A small, polar loop of glycine and threonine lay beside a patch of methionine, leucine and isoleucine, with charged side chains at the edge. A binder for this site had to reconcile hydrogen bonding, nonpolar packing and charge on a single face. The target was the bacterial lactose/cellobiose-specific IIB subunit of the phosphotransferase system.

Target sequence: MKKILVACGTGMATSTMISEKIKGILEEKGIDCVINQCILSEIASNASNVDLIVTSMRVDEEYNAPVLLGTAFLTGINEEEATEKLLEILS

Starting minibinder, 88 residues: DNEEEDEEFERLIAILRSYKKEIRELAKRARDEDRRTELKNAAPEAQIFIDALEELLGEVDEDAAKPRARVLKNASRFIDVLREVLNQ

Structure prediction before any mutation:
Amino acid sequence: MKKILVACGTGMATSTMISEKIKGILEEKGIDCVINQCILSEIASNASNVDLIVTSMRVDEEYNAPVLLGTAFLTGINEEEATEKLLEILS
Amino acid sequence: DNEEEDEEFERLIAILRSYKKEIRELAKRARDEDRRTELKNAAPEAQIFIDALEELLGEVDEDAAKPRARVLKNASRFIDVLREVLNQ
Repeated sequence: MKKILVACGTGMATSTMISEKIKGILEEKGIDCVINQCILSEIASNASNVDLIVTSMRVDEEYNAPVLLGTAFLTGINEEEATEKLLEILS
Repeated sequence: DNEEEDEEFERLIAILRSYKKEIRELAKRARDEDRRTELKNAAPEAQIFIDALEELLGEVDEDAAKPRARVLKNASRFIDVLREVLNQ
């Protein structure tokens, strides 16, 4: 069971866009996951005990989990490359 | 056809640029800290979509068809999100 935090700037609706894409990818690969969502300012208070943080834009802070820039999951451009990185981190 | 699709790209870019400008102006006037933070973060997200649309505008390769369709769909959803942010 992989725990993923998705963080976006424009509230829960934008986080949902990324979360839907990631969930679809992981379901196709047979990977069990739990996805939680927050806004960018709340990452620190939500990031304890997660396997991966996915953000809508670059963040400079370091957390107790790897951070993946999720621009591709938001826009739909370069999804294949982003999927490879997602799966590599969660492997 | 790609000509009609490119007109849609240009339309969405124009909308996003207009909303980005409006968001930045509202952020300067916002008194609520959470509202100001939301507005400040919305403008870079709008720019991410502008850049993505501009990258694919005019692309004619067969390999561009899927990314073009995806970015149009996702940009349209994001514009709906921005309308909600602006109406608060």

No affinity experiments supported these results; structures and outcomes alike were predictions. The binder's second helix ran from the target loop at Gly9 and Thr10 to the patch at Leu74, Thr75 and Ile77, and its third helix also reached target Met17, Glu20 and Glu79. Each trial altered the working design, meaning the best one so far.

Trial 1 made E38D+I48F in helix 2. Binder Glu38 had grazed target Gly9 and Thr10, and binder Ile48 had lightly touched target Ser56, Met57, Thr71 and Thr75. When these changes were introduced, the prediction was looser binding, and the starting design stayed. The new Phe48 packed against target Thr71, but binder Glu45 lost its hydrogen bond to the target's Thr10 backbone. The larger ring may have shifted the helix.

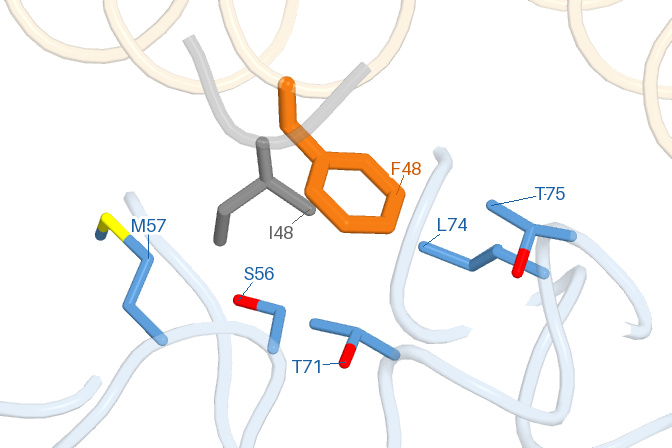
I48F near target Ser56, Met57, Thr71, Leu74 and Thr75, with the old side chain gray, the new one orange and target residues blue. Here and below, any dashes link polar atoms that lie close in one sampled model; the text follows the consensus of the predictions, so the two can differ.

Trial 2 made F49L+R70A. Binder Phe49, in helix 2, had rested on target Leu74 and Thr75. Binder Arg70, in helix 3, had hydrogen-bonded to the target's Gly76 backbone and formed a salt bridge with its Glu79. The pair was a predicted loss for binding and was dropped. Leucine kept only target Thr75, and alanine met target Gly76 without either polar link. Either smaller side chain could have been responsible.

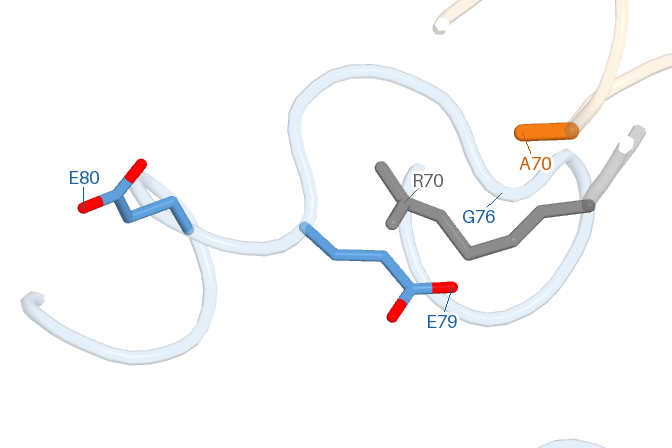
R70A beside target Gly76, Glu79 and Glu80.

Trial 3 made A42S+V81A. Binder Ala42, in helix 2, had sat against target Thr10, and binder Val81, in helix 3, against target Ala13. Given these changes, the model expected improved binding, and this became the working design. The new Ser42 hydrogen-bonded to target Thr10, while the alanine only brushed target Ala13. A hydroxyl facing the polar loop plausibly helped, though it was never tested alone.

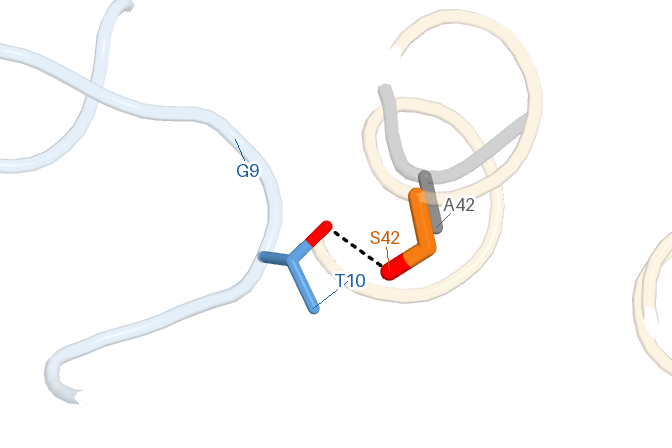
A42S beside target Gly9 and Thr10.

Trial 4 made E45S+A81F. Binder Glu45, in helix 2, had hydrogen-bonded to the target's Gly9 and Thr10 backbone and its Thr10 and Ser56 side chains, while leaning on its Met57. Binder Ala81 had brushed target Ala13. Next to the working design, this variant was predicted to bind far worse and was discarded. Phenylalanine reached target Ala13 and Met17, but serine merely grazed target Thr14, apparently too short to replace the glutamate's hydrogen bonds.

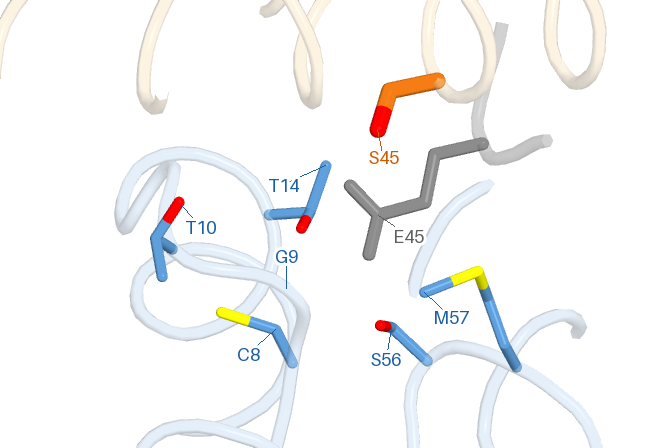
E45S among target Cys8, Gly9, Thr10, Thr14, Ser56 and Met57.

Trial 5, E45M+V85H, replaced the same loop-binding glutamate and binder Val85, in helix 3, which had skimmed target Thr10. With these introduced, modelled binding was looser, and neither was kept. Methionine packed against target Thr14, Ser56 and Met57, and histidine against target Met12. Filling the space seemed insufficient without a carboxylate to accept the loop's hydrogen bonds.

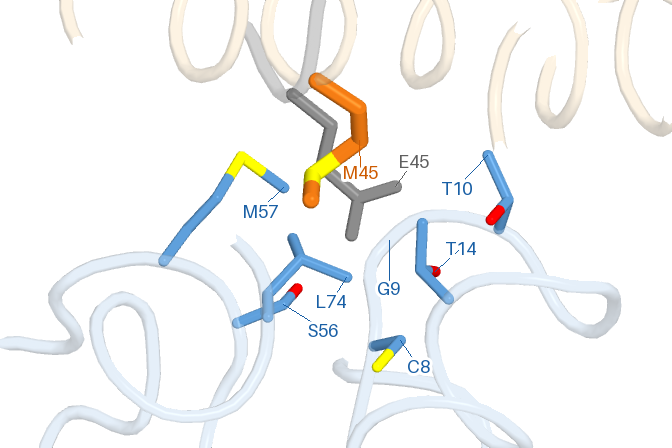
E45M among target Gly9, Thr10, Thr14, Ser56 and Met57.

Trial 6 made N41D+F49M in helix 2. Binder Asn41 had lain against target Gly9, and binder Phe49 against target Leu74 and Thr75. The pair was computed to be roughly binding-neutral, so the working design stood. Aspartate added contact with target Leu40, and methionine kept the ring's partners, suggesting that a long, flexible nonpolar chain could stand in there.

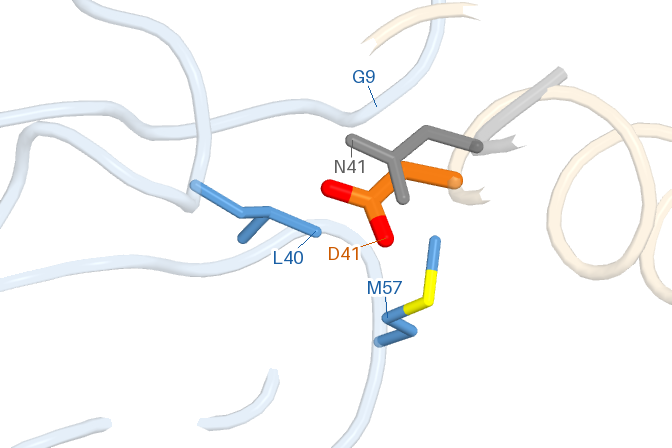
N41D beside target Gly9, Leu40 and Met57.

Trial 7 made E45Y+F49I+R70K. The glutamate had bonded to the target loop, the phenylalanine had covered target Leu74 and Thr75, and the arginine had engaged target Gly76 and Glu79. Given this combination, the model expected greatly diminished binding, and it was set aside. The binder could not be placed reliably, so no contacts explained the result, although a bulky tyrosine probably suited the loop poorly.

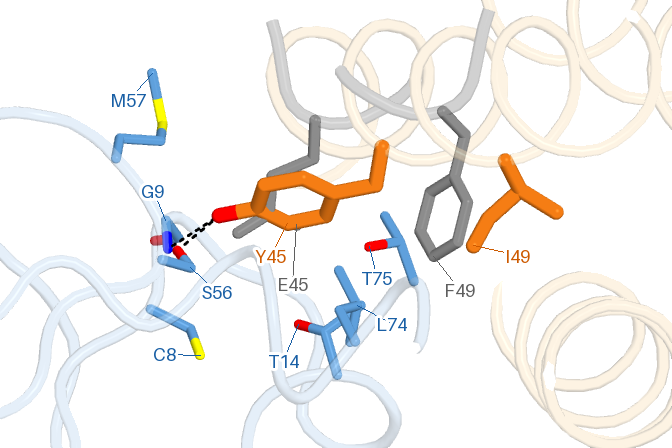
E45Y and F49I near target Gly9, Thr14, Ser56, Met57, Leu74 and Thr75.

Trial 8 made E38L+E45I+N74D. Binder Glu38 had skirted the target loop that binder Glu45 held. Binder Asn74, in helix 3, had touched target Met17 and hydrogen-bonded to the target's Leu74 and Thr75 backbone. Beside the working design, the variant was predicted to bind far worse and was dropped. Its placement was uncertain. Isoleucine's side chain could not accept hydrogen bonds, and aspartate lacked asparagine's donor group, so both helices may have lost their hold.

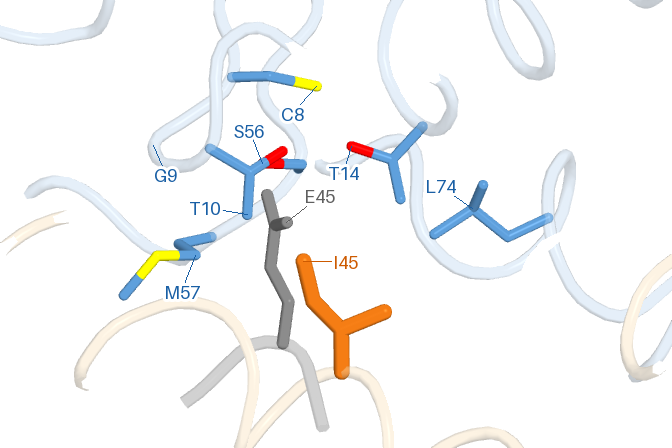
E45I near target Gly9, Thr10, Thr14, Ser56 and Met57.

Trial 9 made F78S+A81L in helix 3. Binder Phe78 had pressed against target Thr10 and Thr14, while binder Ala81 had scarcely met target Ala13. Introducing the pair gave much looser predicted binding, and it was rejected. Leucine packed against target Ala13, but serine only grazed target Met17, and binder Glu45 lost its bond to the target's Thr10 backbone. The ring may have braced the interface around the loop.

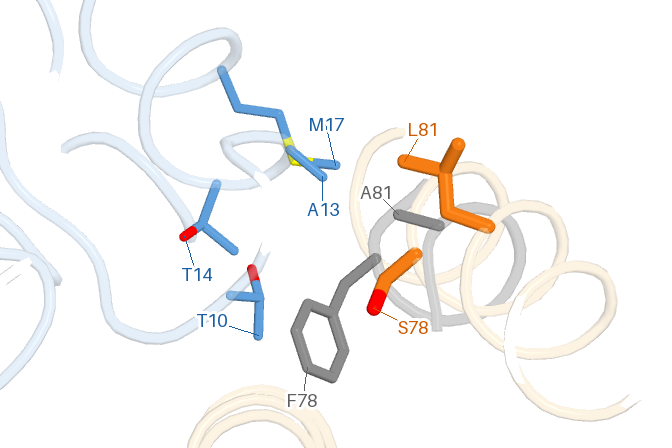
F78S and A81L beside target Thr10, Ala13, Thr14 and Met17.

Trial 10 made R70E+R77H in helix 3, where binder Arg70 and Arg77 had formed salt bridges with target Glu79 and Glu20, respectively. This was a modelled loss for binding and was not kept. The new Glu70 paired with target Lys21 but sat near the like-charged target Glu79. Histidine retained the arginine's contact with target Met17 but lost the salt bridge. Poorer charge matching was the likely cost.

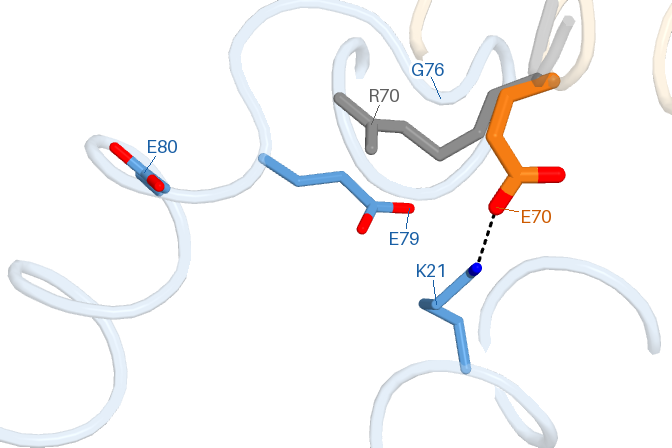
R70E near target Lys21, Gly76, Glu79 and Glu80.

Trial 11, E45K+A81S, replaced the glutamate bonded to the target loop and the alanine grazing target Ala13. Given these changes, the model expected sharply diminished binding, and the working design remained. No dependable bound arrangement emerged. Lysine probably clashed chemically, offering a positive hydrogen-bond donor where the loop had engaged a negative acceptor.

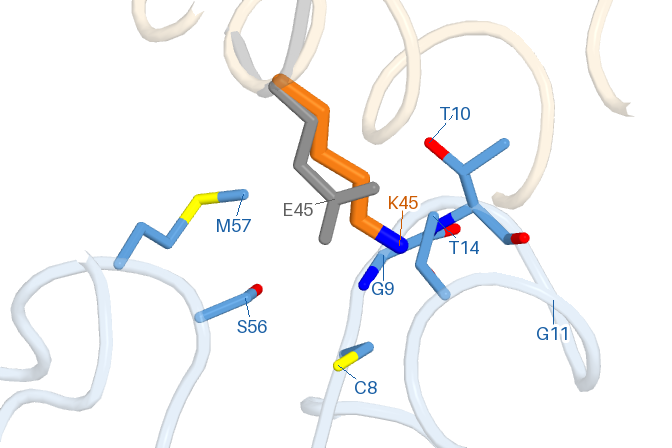
E45K, laid onto the earlier design's pose, near target Gly9, Thr10, Gly11, Thr14, Ser56 and Met57.

Trial 12 made L56M+R70V. Binder Leu56, in helix 2, had touched target Ile77, and binder Arg70 had held target Gly76 and Glu79. Next to the working design, the variant was predicted to bind about equally well and was not adopted. Methionine kept target Ile77, while valine settled against target Thr75 and Gly76. That packing may have offset the lost polar links.

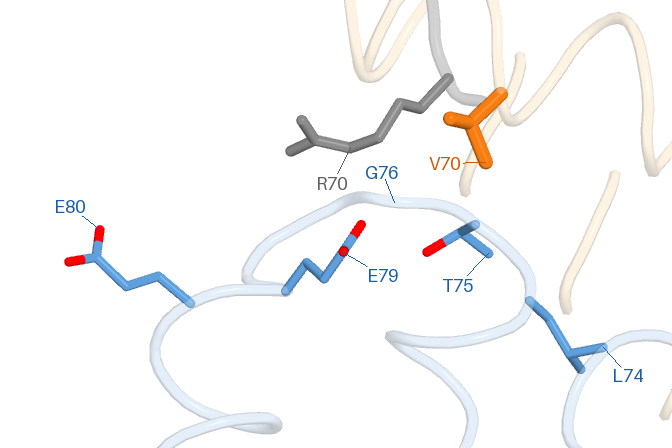
R70V beside target Leu74, Thr75, Gly76, Glu79 and Glu80.

Trial 13 made E38D+E45D+R77Q. Binder Glu38 had brushed the target loop, binder Glu45 had bonded to its backbone, and binder Arg77 had paired with target Glu20. With these introduced, computed binding was much looser, and all were discarded. Binder Asp45 hydrogen-bonded to target Thr10 and Thr14 but missed the backbone, binder Asp38 made no lasting contact, and glutamine lost the salt bridge. Reach seemed to matter alongside charge, though the changes could not be separated.

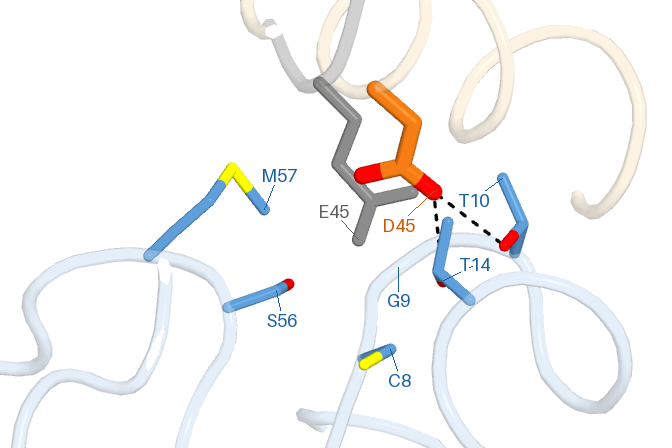
E45D among target Cys8, Gly9, Thr10, Thr14, Ser56 and Met57.

Trial 14 made N41D+A52G+P67A. In helix 2, binder Asn41 had touched target Gly9, and binder Ala52 target Thr75 and Ile77. Binder Pro67, in helix 3, had grazed target Gly76. The set was a predicted gain for binding and became the working design. Aspartate again reached target Leu40, the glycine and alanine made only faint contacts, and binder Glu38 gained a hydrogen bond to the target's Gly11 backbone. That bond may have helped, as might removing a proline from a helix.

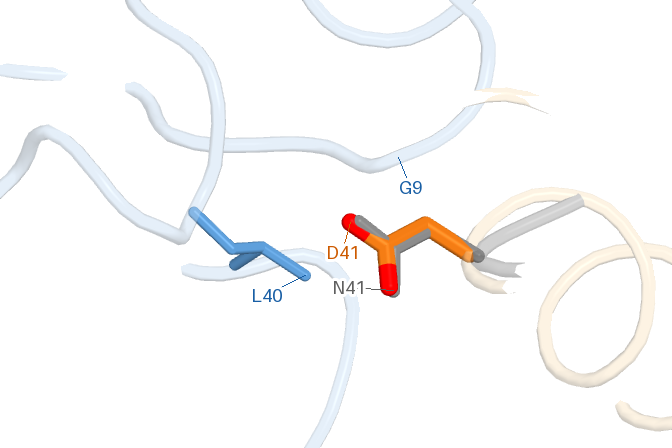
N41D beside target Gly9 and Leu40.

Trial 15 made I23L+R70T. Binder Ile23, in helix 1, had made no consistent target contact, while binder Arg70 still held target Gly76 and Glu79. Given this pair, the model expected improved binding, and both were carried forward. Leucine stayed off the interface, and threonine packed against target Thr75 and Gly76. Binder Phe49 traded target Thr75 for Thr14, and binder Glu55 reached target Ile77. The helices may have seated better, but valine had made similar contacts in trial 12, so the cause remained unclear.

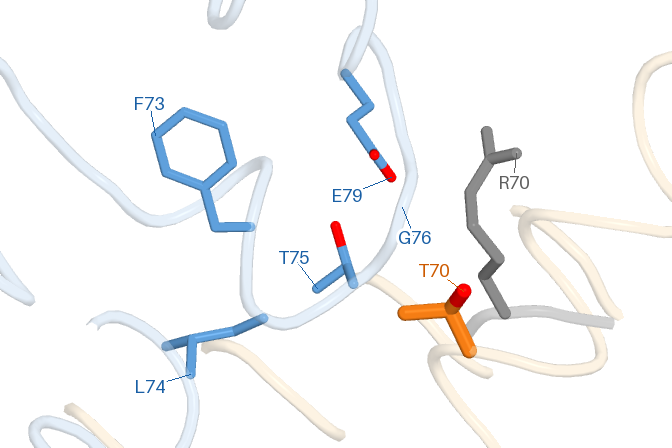
R70T beside target Phe73, Leu74, Thr75, Gly76 and Glu79.

Trial 16 made E38Q+A67P. Binder Glu38 had been bonded to the target's Gly11 backbone, and binder Ala67 now rested on target Gly76. Against the working design, the variant was predicted to bind worse and was dropped. Glutamine lost the Gly11 bond and made a backbone hydrogen bond with target Thr10, while proline still met target Gly76. Either the missing charge or the restored proline could have been responsible.

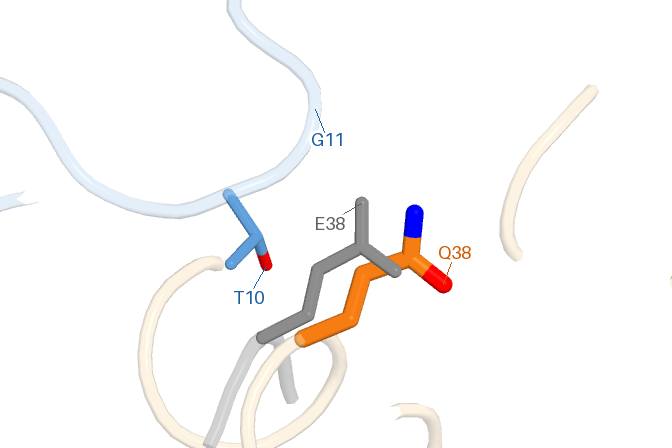
E38Q beside target Thr10 and Gly11.

The best design overall came from trial 15. It carried I23L+N41D+A42S+A52G+P67A+R70T+V81A, had a confidently modelled interface, and was predicted to bind far better than the start.

Final sequence: DNEEEDEEFERLIAILRSYKKELRELAKRARDEDRRTELKDSAPEAQIFIDGLEELLGEVDEDAAKARATVLKNASRFIDALREVLNQ

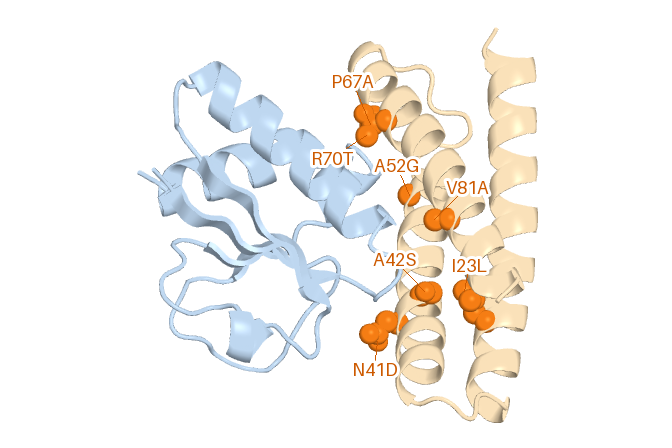
The final complex, with the target pale blue, the binder pale orange and side chains that differ from the start as orange spheres.

Above all, the predictions favored glutamate at binder position 45, which in the final design hydrogen-bonded to the target's Gly9 backbone, Thr14 and Ser56. Every variant replacing it fared worse, even with aspartate, though each carried other changes. Around it, the favored design placed acidic or polar Glu38, Asp41 and Ser42 by the target loop. Nonpolar bulk came from binder Phe78 and Phe49, with methionine apparently tolerated at 49. Binder Asn74 bonded to the target's Leu74 backbone, and binder Arg77 paired with target Glu20. Facing target Thr75 to Ile77, compact binder residues such as Ala67 and Thr70 served without a salt bridge to target Glu79. The predictions argued against shortening, neutralizing or reversing the charge of binder Glu45, and disfavored combinations that removed the ring at 78 or the arginine at 77.